# A nanobody against a YhcH/YjgK/YiaL family protein

The starting design is a nanobody that meets its target, a YhcH/YjgK/YiaL family protein from Methylotenera, with all three CDR loops. All structures and outcomes here are computed predictions, untested by experiment.

Target sequence: MIIDTIDNIQRYAAMHALFPHVFEYIKTTDLLALPNGKHAILNDDIFVLIQRGIGQTKAESKLECHRKYIDIQLVLNGTDEMGWNPLADCQQAIDTFNTANDVHFFEDAPLNWLATPTNKFCIFFPEDAHSGMVSEHHLHKAVFKIAVNPTNQP

Starting nanobody: QVKLEESGGGSVQAGGSLRLSCAASGHIESYTHMGWFRQVPGKEREGVARILLRKDVPWYADSVRDRFTISQDNAKNTVYLQMNSLKLEDTAIYYCTLFNLFGDGYFEENNVWGQGTQVTVSS

Modelled complex:
């Protein structure tokens, strides 16, 4: 996993073939003006989910992982106190992986809480169990989903 | 594929009580929360109460805290909202939803919404 400020995001461009496309979209798009919900960027290979609202408590949160998509979670306003464990440290999986929703949940408590304020981001790969929308206050964030194995290459 | 069946709405005088019920059918393991949002016509939908599925971890909006109680029957995949001491401002359409309250937002399109249940509180 990565946590950094938006000004440093170009350091990570080589980590995935489609990251340069996402970083250009961030640079050229008024994310603050996007309505809540899903916005396609490059077919099913890249999209962004825009969320606004009061978050959940730490006690409500569960660690989750994804297999089809990498997350770049950028906080636009507020602070998200994201939980994180390496997936290999999770021992209490809930049921089986849900392929339709690309998710698996865990009862394991986060050993790490990553305070992610405005203009900071996290990158979570499939090996990163994470939780989010953890805030007592209003939170505005963009969640980029990037296909691990894209069908389109620039 | 996942479906919500809502019941229990209606009209009541201020100070009265109602109980809402919402049963989920299908495969719900990819969702973390079940609960209610409400909408007054012309306003944005707001969260009322939610519960972490298979755990007794409720959440309430400040406007309903101490008056509303959410509970669950895990065997039936059903949640209940006991609404006591109802006020005129509680009049709204109440939507049951099965959802994830997570920061990745990926599952917002996969939220399951009920048809909505009218609750009307009169003086």

Numbering runs sequentially along each chain, without an antibody scheme. CDR1 lies against the target's D95, N98 and F105. Binder H33 and R50 converge on E60, in a target helix, while binder K55 pairs with target E107. CDR3 reaches across the target's strands, where binder D104 forms a salt bridge with K145 close to the acidic E64 and D71.

## CDR1 and CDR2 at the target's surface

What does S30->G do in CDR1? The prediction is essentially unchanged, and S30 stays. The serine hydrogen-bonds to target N98 and rests against it, whereas glycine only grazes that loop, so the bond appears dispensable.

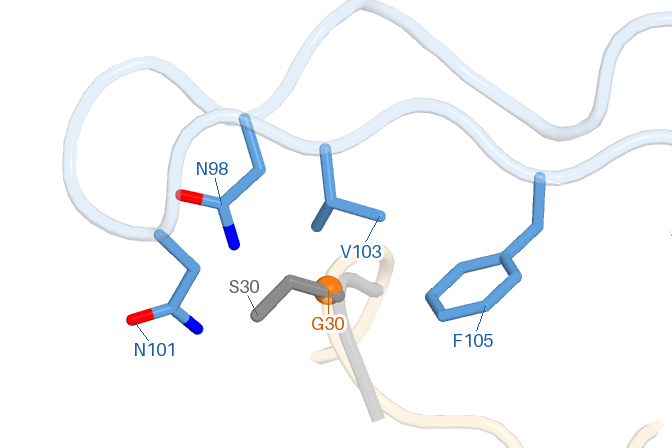
S30->G near target N98, N101 and F105, with the old side chain gray, the new one orange and target residues blue. Each close-up shows one of several predicted models, with close polar atoms joined by dashes; the text goes by what most predictions agree on, which may be fewer bonds.

How does R50->G/D104->N, in CDR2 and CDR3, fare? It comes out behind in the prediction and is dropped. The replacements remove the charges that pair with target E60 and K145, and the mutant finds no reliable pose. Either loss could matter.

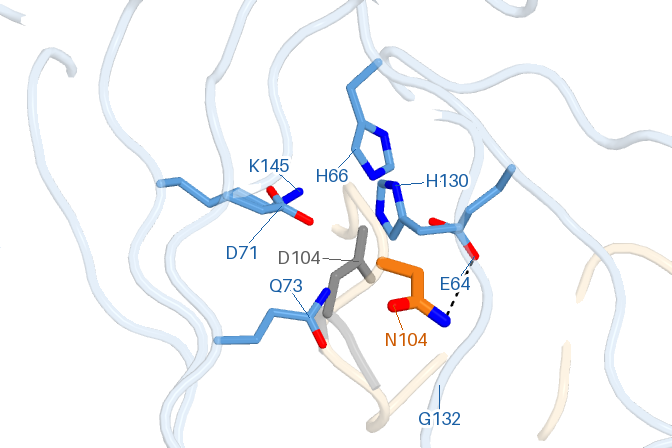
D104->N among target E64, H66, D71 and K145.

And R50->W alone? It is predicted to make little difference, so the starting design stands. Tryptophan gives up the salt bridge to target E60 and lies against target N36. The nanobody shifts: H33 and L52 leave E60, while framework residues 44, 46 and 47 meet target H39, P35 and N36. These new contacts may offset the losses.

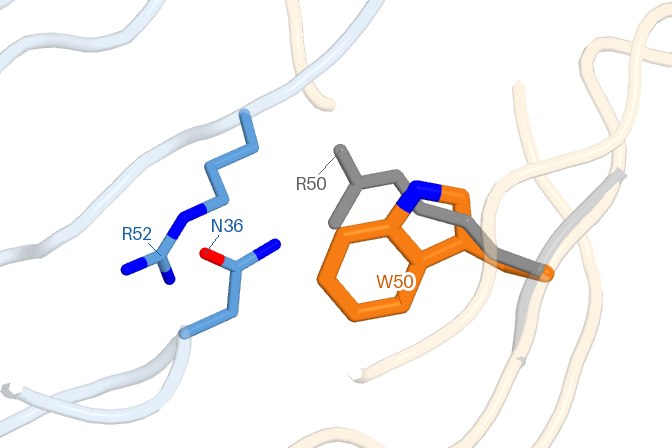
R50->W near target N36 and R52, with the old binder laid onto the new pose.

## CDR1 and CDR3 together

What follows from E29->F/F107->N, one replacement in each loop? This mutant comes out ahead in the prediction and becomes the best design so far. Binder E29 sat against target D95, acid beside acid, and phenylalanine removes that charge while only brushing target N98 and N101. Binder F107 had little contact, and asparagine has none that persists. The pose shifts, with binder S30 bonding to D95 and binder Y31 taking over from L52 against target K62. Relief of repulsion is plausible, but the replacements are not separated.

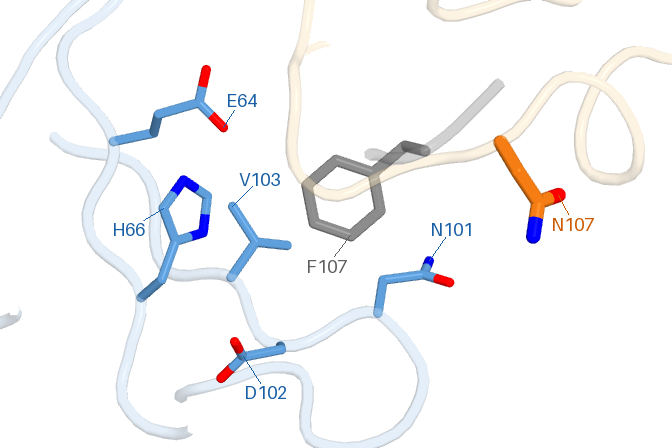
F107->N near target E64, H66, N101 and V103.

Does F102->S/N107->S in CDR3 change anything? The prediction hardly moves, and neither replacement is kept. The phenylalanine now rests on target Q56, while serine just skims target Q51, E64 and M133. Binder position 107 has no lasting contact either way. The ring at 102 seems to be optional.

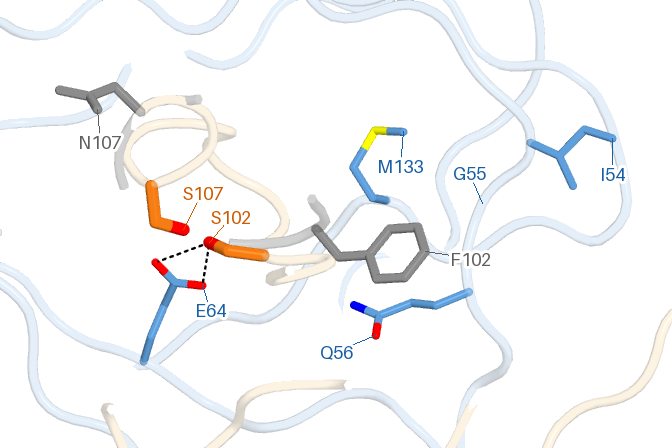
F102->S/N107->S near target I54, Q56, E64 and M133.

What about Y31->K/Y106->N, which exchanges a tyrosine in each loop? It is expected to hurt badly and is discarded. Binder Y31 lies on target K62 and F105, while Y106 has no stable contact. A lysine beside K62 could bring repulsion as well as losing aromatic packing, but with no dependable pose and two replacements, the cause stays uncertain.

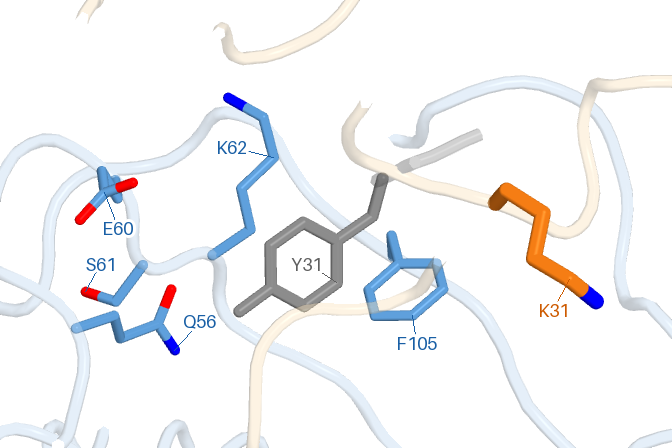
Y31->K near target Q56, K62 and F105, with the mutant laid onto the earlier pose.

Where does L101->N/F102->Y in CDR3 land? It falls behind the best design so far in the prediction and is set aside. The asparagine reaches target F105, where leucine had no consistent partner, but tyrosine only grazes Q56, on which phenylalanine rested. CDR1 also loses its contacts with target D95 and K62, which may outweigh the gain.

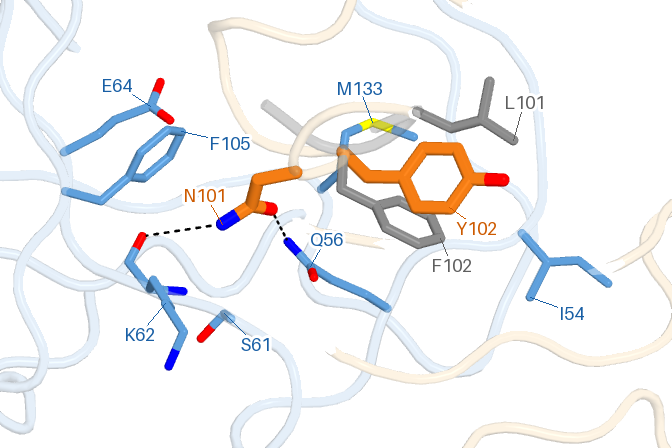
L101->N/F102->Y near target Q56, K62, F105 and M133.

## CDR3 and the target's strands

What happens with G103->I/D104->Q? The two designs are predicted to be about level, so G103 and D104 remain. Isoleucine, like glycine, makes only a glancing contact with target Q51. Glutamine trades the salt bridge and the nearby like charges for hydrogen bonds to target E64, H66, D71 and K145. Its amide both donates and accepts such bonds, which may suit this mixed patch. Binder N107 also gains bonds to target N36 and the backbone of I50 and R52, while S30 loses its bond to target D95.

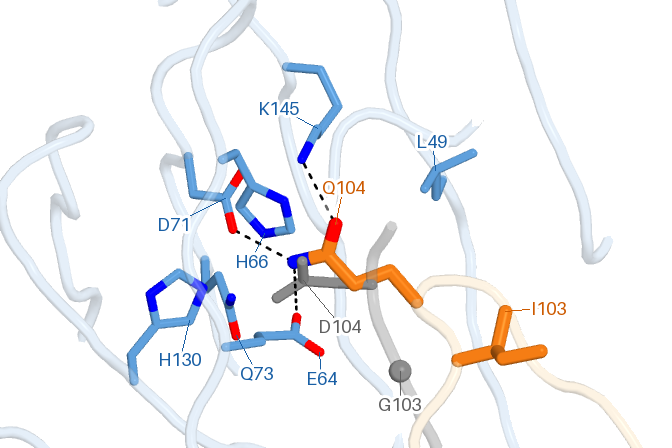
G103->I/D104->Q near target E64, H66, D71 and K145.

How does the prediction treat Y31->L/D104->W? The mutant comes out far behind and is not kept. No convincing pose emerges. Leucine removes the ring lying on target K62 and F105, and tryptophan puts a bulky, uncharged group where aspartate met target H66, Q73 and K145. Either could be responsible.

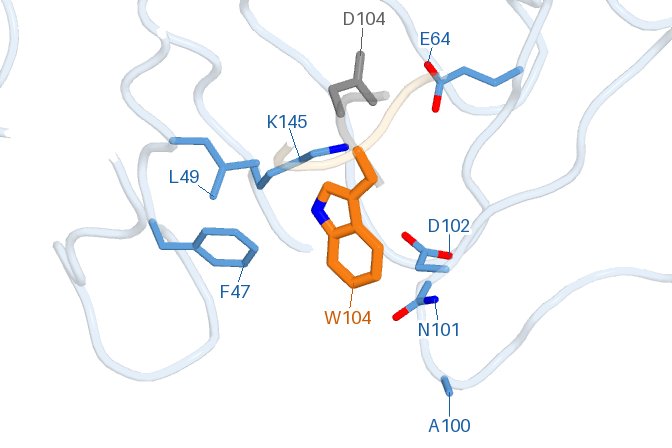
D104->W near target L49, E64 and K145, with the mutant laid onto the earlier pose.

What is the effect of G105->A/E108->D, both in CDR3? The pair is expected to hurt severely and is dropped. Neither original residue holds a steady contact, yet the mutant has no reliable pose, so contacts do not explain the result. Glycine permits backbone angles that alanine disfavors, so loop shape may be involved.

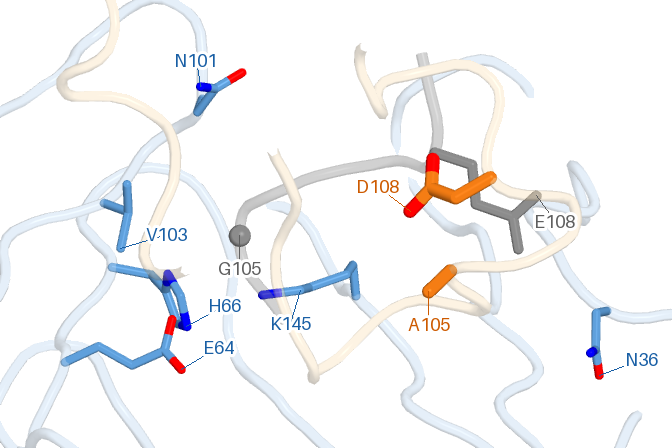
G105->A/E108->D near target N36, E64 and K145, with the mutant laid onto the earlier pose.

And D104->N/Y106->H? This mutant trails in the prediction and is also left out. Asparagine rests on target L49 and K145 and bonds to the backbone of target N101, but loses the salt bridge and the bonds to target H66 and Q73. Histidine adds a backbone hydrogen bond with target Q51, where tyrosine had no regular contact. The gains apparently fall short, and a neutral amide at 104 is no guarantee of a good fit.

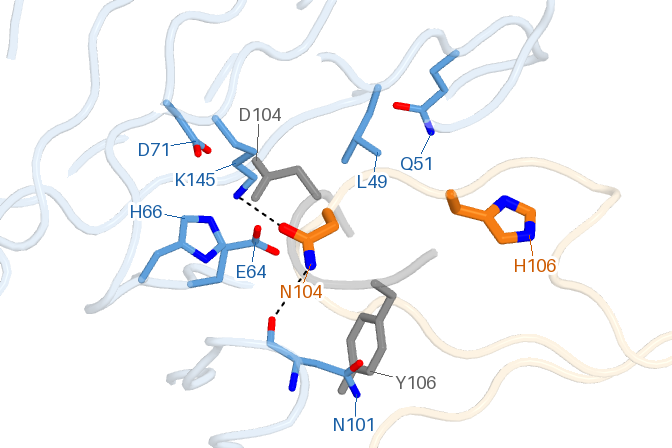
D104->N/Y106->H near target L49, Q51, N101 and K145.

What does F102->G do by itself? It is expected to help, and the mutant becomes the best design so far. Glycine gives up the packing on target Q56, yet binder G105 gains a backbone hydrogen bond with target Q51, and binder N107 bonds to target N36 and the backbone of I50. The likely benefit is a CDR3 freer to settle against the strands. Serine brought no gain here when paired with N107->S, so small size alone may not suffice.

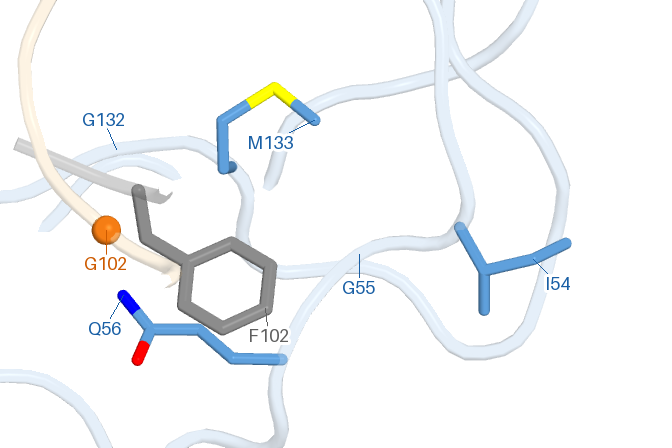
F102->G near target I54, Q56, G132 and M133.

## The surface from target I54 to E60, and the K145 patch

How does R54->G/N111->W, in CDR2 and CDR3, compare? It comes out ahead in the prediction, and both replacements enter the best design so far. Binder position 54 has no sustained contact before or after. Tryptophan at 111 packs on target I54, where asparagine had no partner, and binder L101 joins it. Binder H33 settles onto target E60 and D104 onto target L49, though hydrogen bonds to target D95, H66 and Q51 are lost. Covering the hydrophobic I54 is a plausible explanation, but neither replacement is tried alone.

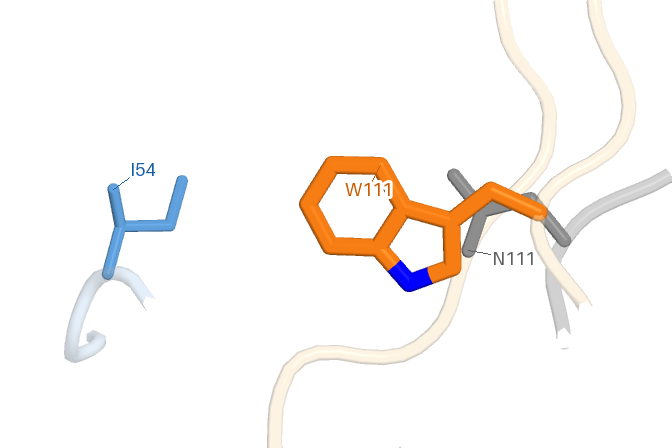
N111->W beside target I54.

What comes of W59->F, next to the CDR2 loop? The prediction puts it far behind, so W59 stays. Tryptophan only brushes target T57 and E60, while phenylalanine packs on target I54 in a shifted pose. CDR1 gains contacts near target D95 and N98, but binder H33, K55 and V57 lose their packing on E60, salt bridge to E107 and contact with A59, respectively. The larger ring may support their arrangement.

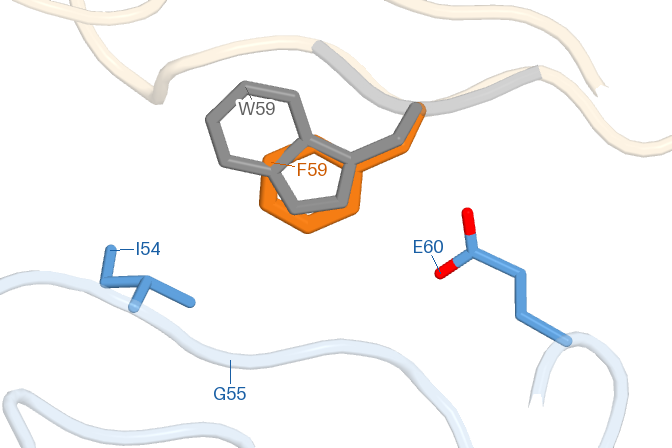
W59->F near target I54, G55 and E60, with the old binder laid onto the new pose.

What does R50->L/D104->S bring? It is expected to hurt greatly and is discarded. The salt bridge partners of target E60 and K145 are again removed together, and again no trustworthy pose results. Each bridge was absent from an earlier mutant that held level, so the double loss or these particular side chains may be the trouble.

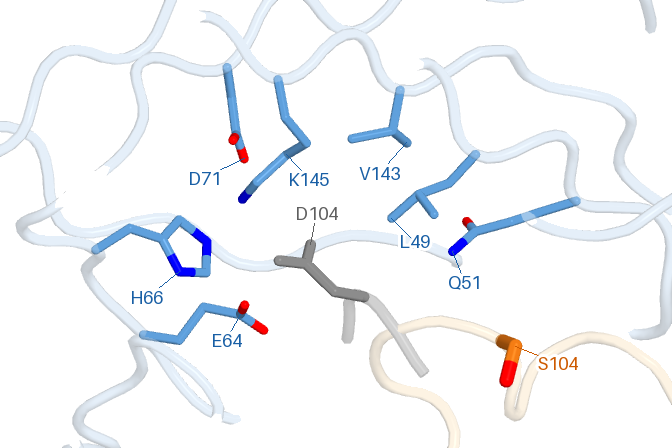
D104->S near target L49, E64, D71 and K145, with the mutant laid onto the earlier pose.

What if the only replacement is D104->E? It comes out behind in the prediction, and aspartate is retained. Glutamate keeps the salt bridge to target K145 and bonds to target H66 and H130, but leaves L49 and remains near E64 and D71. Since the similarly long glutamine was tolerated in an earlier pair, the cost may come from extending a negative charge into this acidic patch.

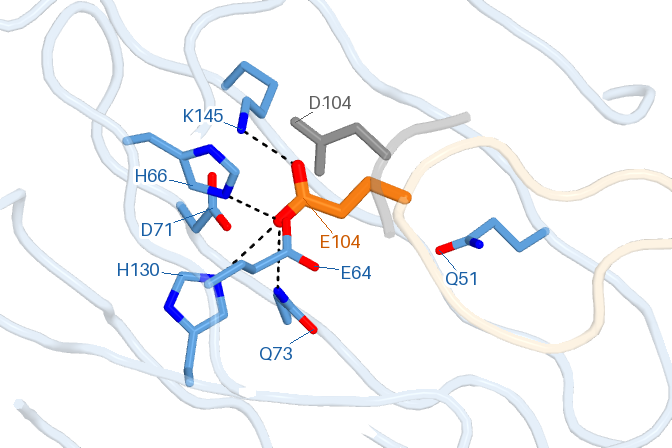
D104->E among target E64, H66, D71, H130 and K145.

How does H33->Y/L101->M, in CDR1 and CDR3, turn out? It lands far behind in the prediction and is not adopted. Tyrosine still rests on target E60 but hydrogen-bonds to target Q56 instead. Methionine keeps leucine's contact with Q56 and loses target I54. As the pose shifts, binder W111, Y106 and V57 also leave target I54, G53 and A59. The disrupted packing probably costs more than CDR1 regains near target D95.

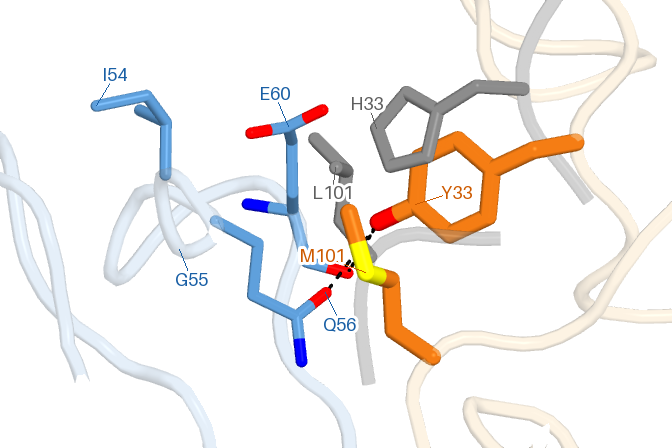
H33->Y/L101->M near target I54, Q56 and E60.

## The whole interface

The best design overall carries E29->F/R54->G/F102->G/F107->N/N111->W. It comes out far ahead of the start in the prediction, with a confidently modelled interface.

Final nanobody: QVKLEESGGGSVQAGGSLRLSCAASGHIFSYTHMGWFRQVPGKEREGVARILLGKDVPWYADSVRDRFTISQDNAKNTVYLQMNSLKLEDTAIYYCTLFNLGGDGYNEENWVWGQGTQVTVSS

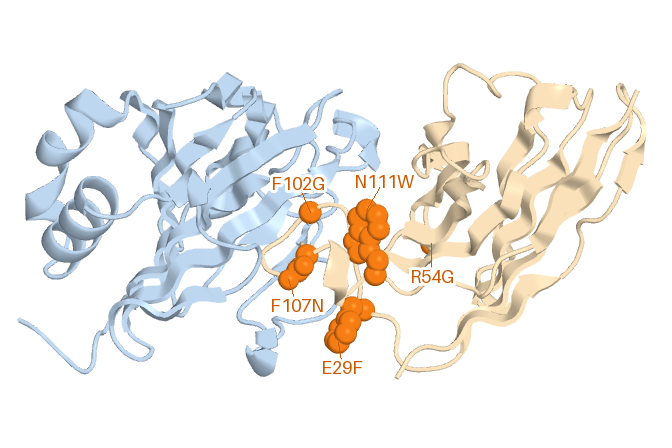
The final complex, with the target pale blue, the binder pale orange and the side chains that differ from the start as orange spheres.

The predictions favor hydrophobic cover for target I54, supplied by binder F37, L101 and W111. Aromatic rings lie nearby: binder Y31 on target S61, K62 and F105, and binder Y106 on target Q51, G53 and M133. Target E60 takes a hydrogen bond from binder H33 and a salt bridge from R50, with V57 packed alongside, while binder K55 pairs with target E107. Facing target K145, the predictions favor a short acid at binder 104, with glutamine a possible alternative. Glycine is preferred at binder 102, and tryptophan at 59 despite its sparse contact.

The predictions argue against glutamate at binder 104 and against removing the charges at 50 and 104 together. More tentatively, because the evidence comes from paired replacements, they favor avoiding an acid at binder 29 beside target D95 and leaving binder Y31, H33, L101, G105, Y106 and E108 in place.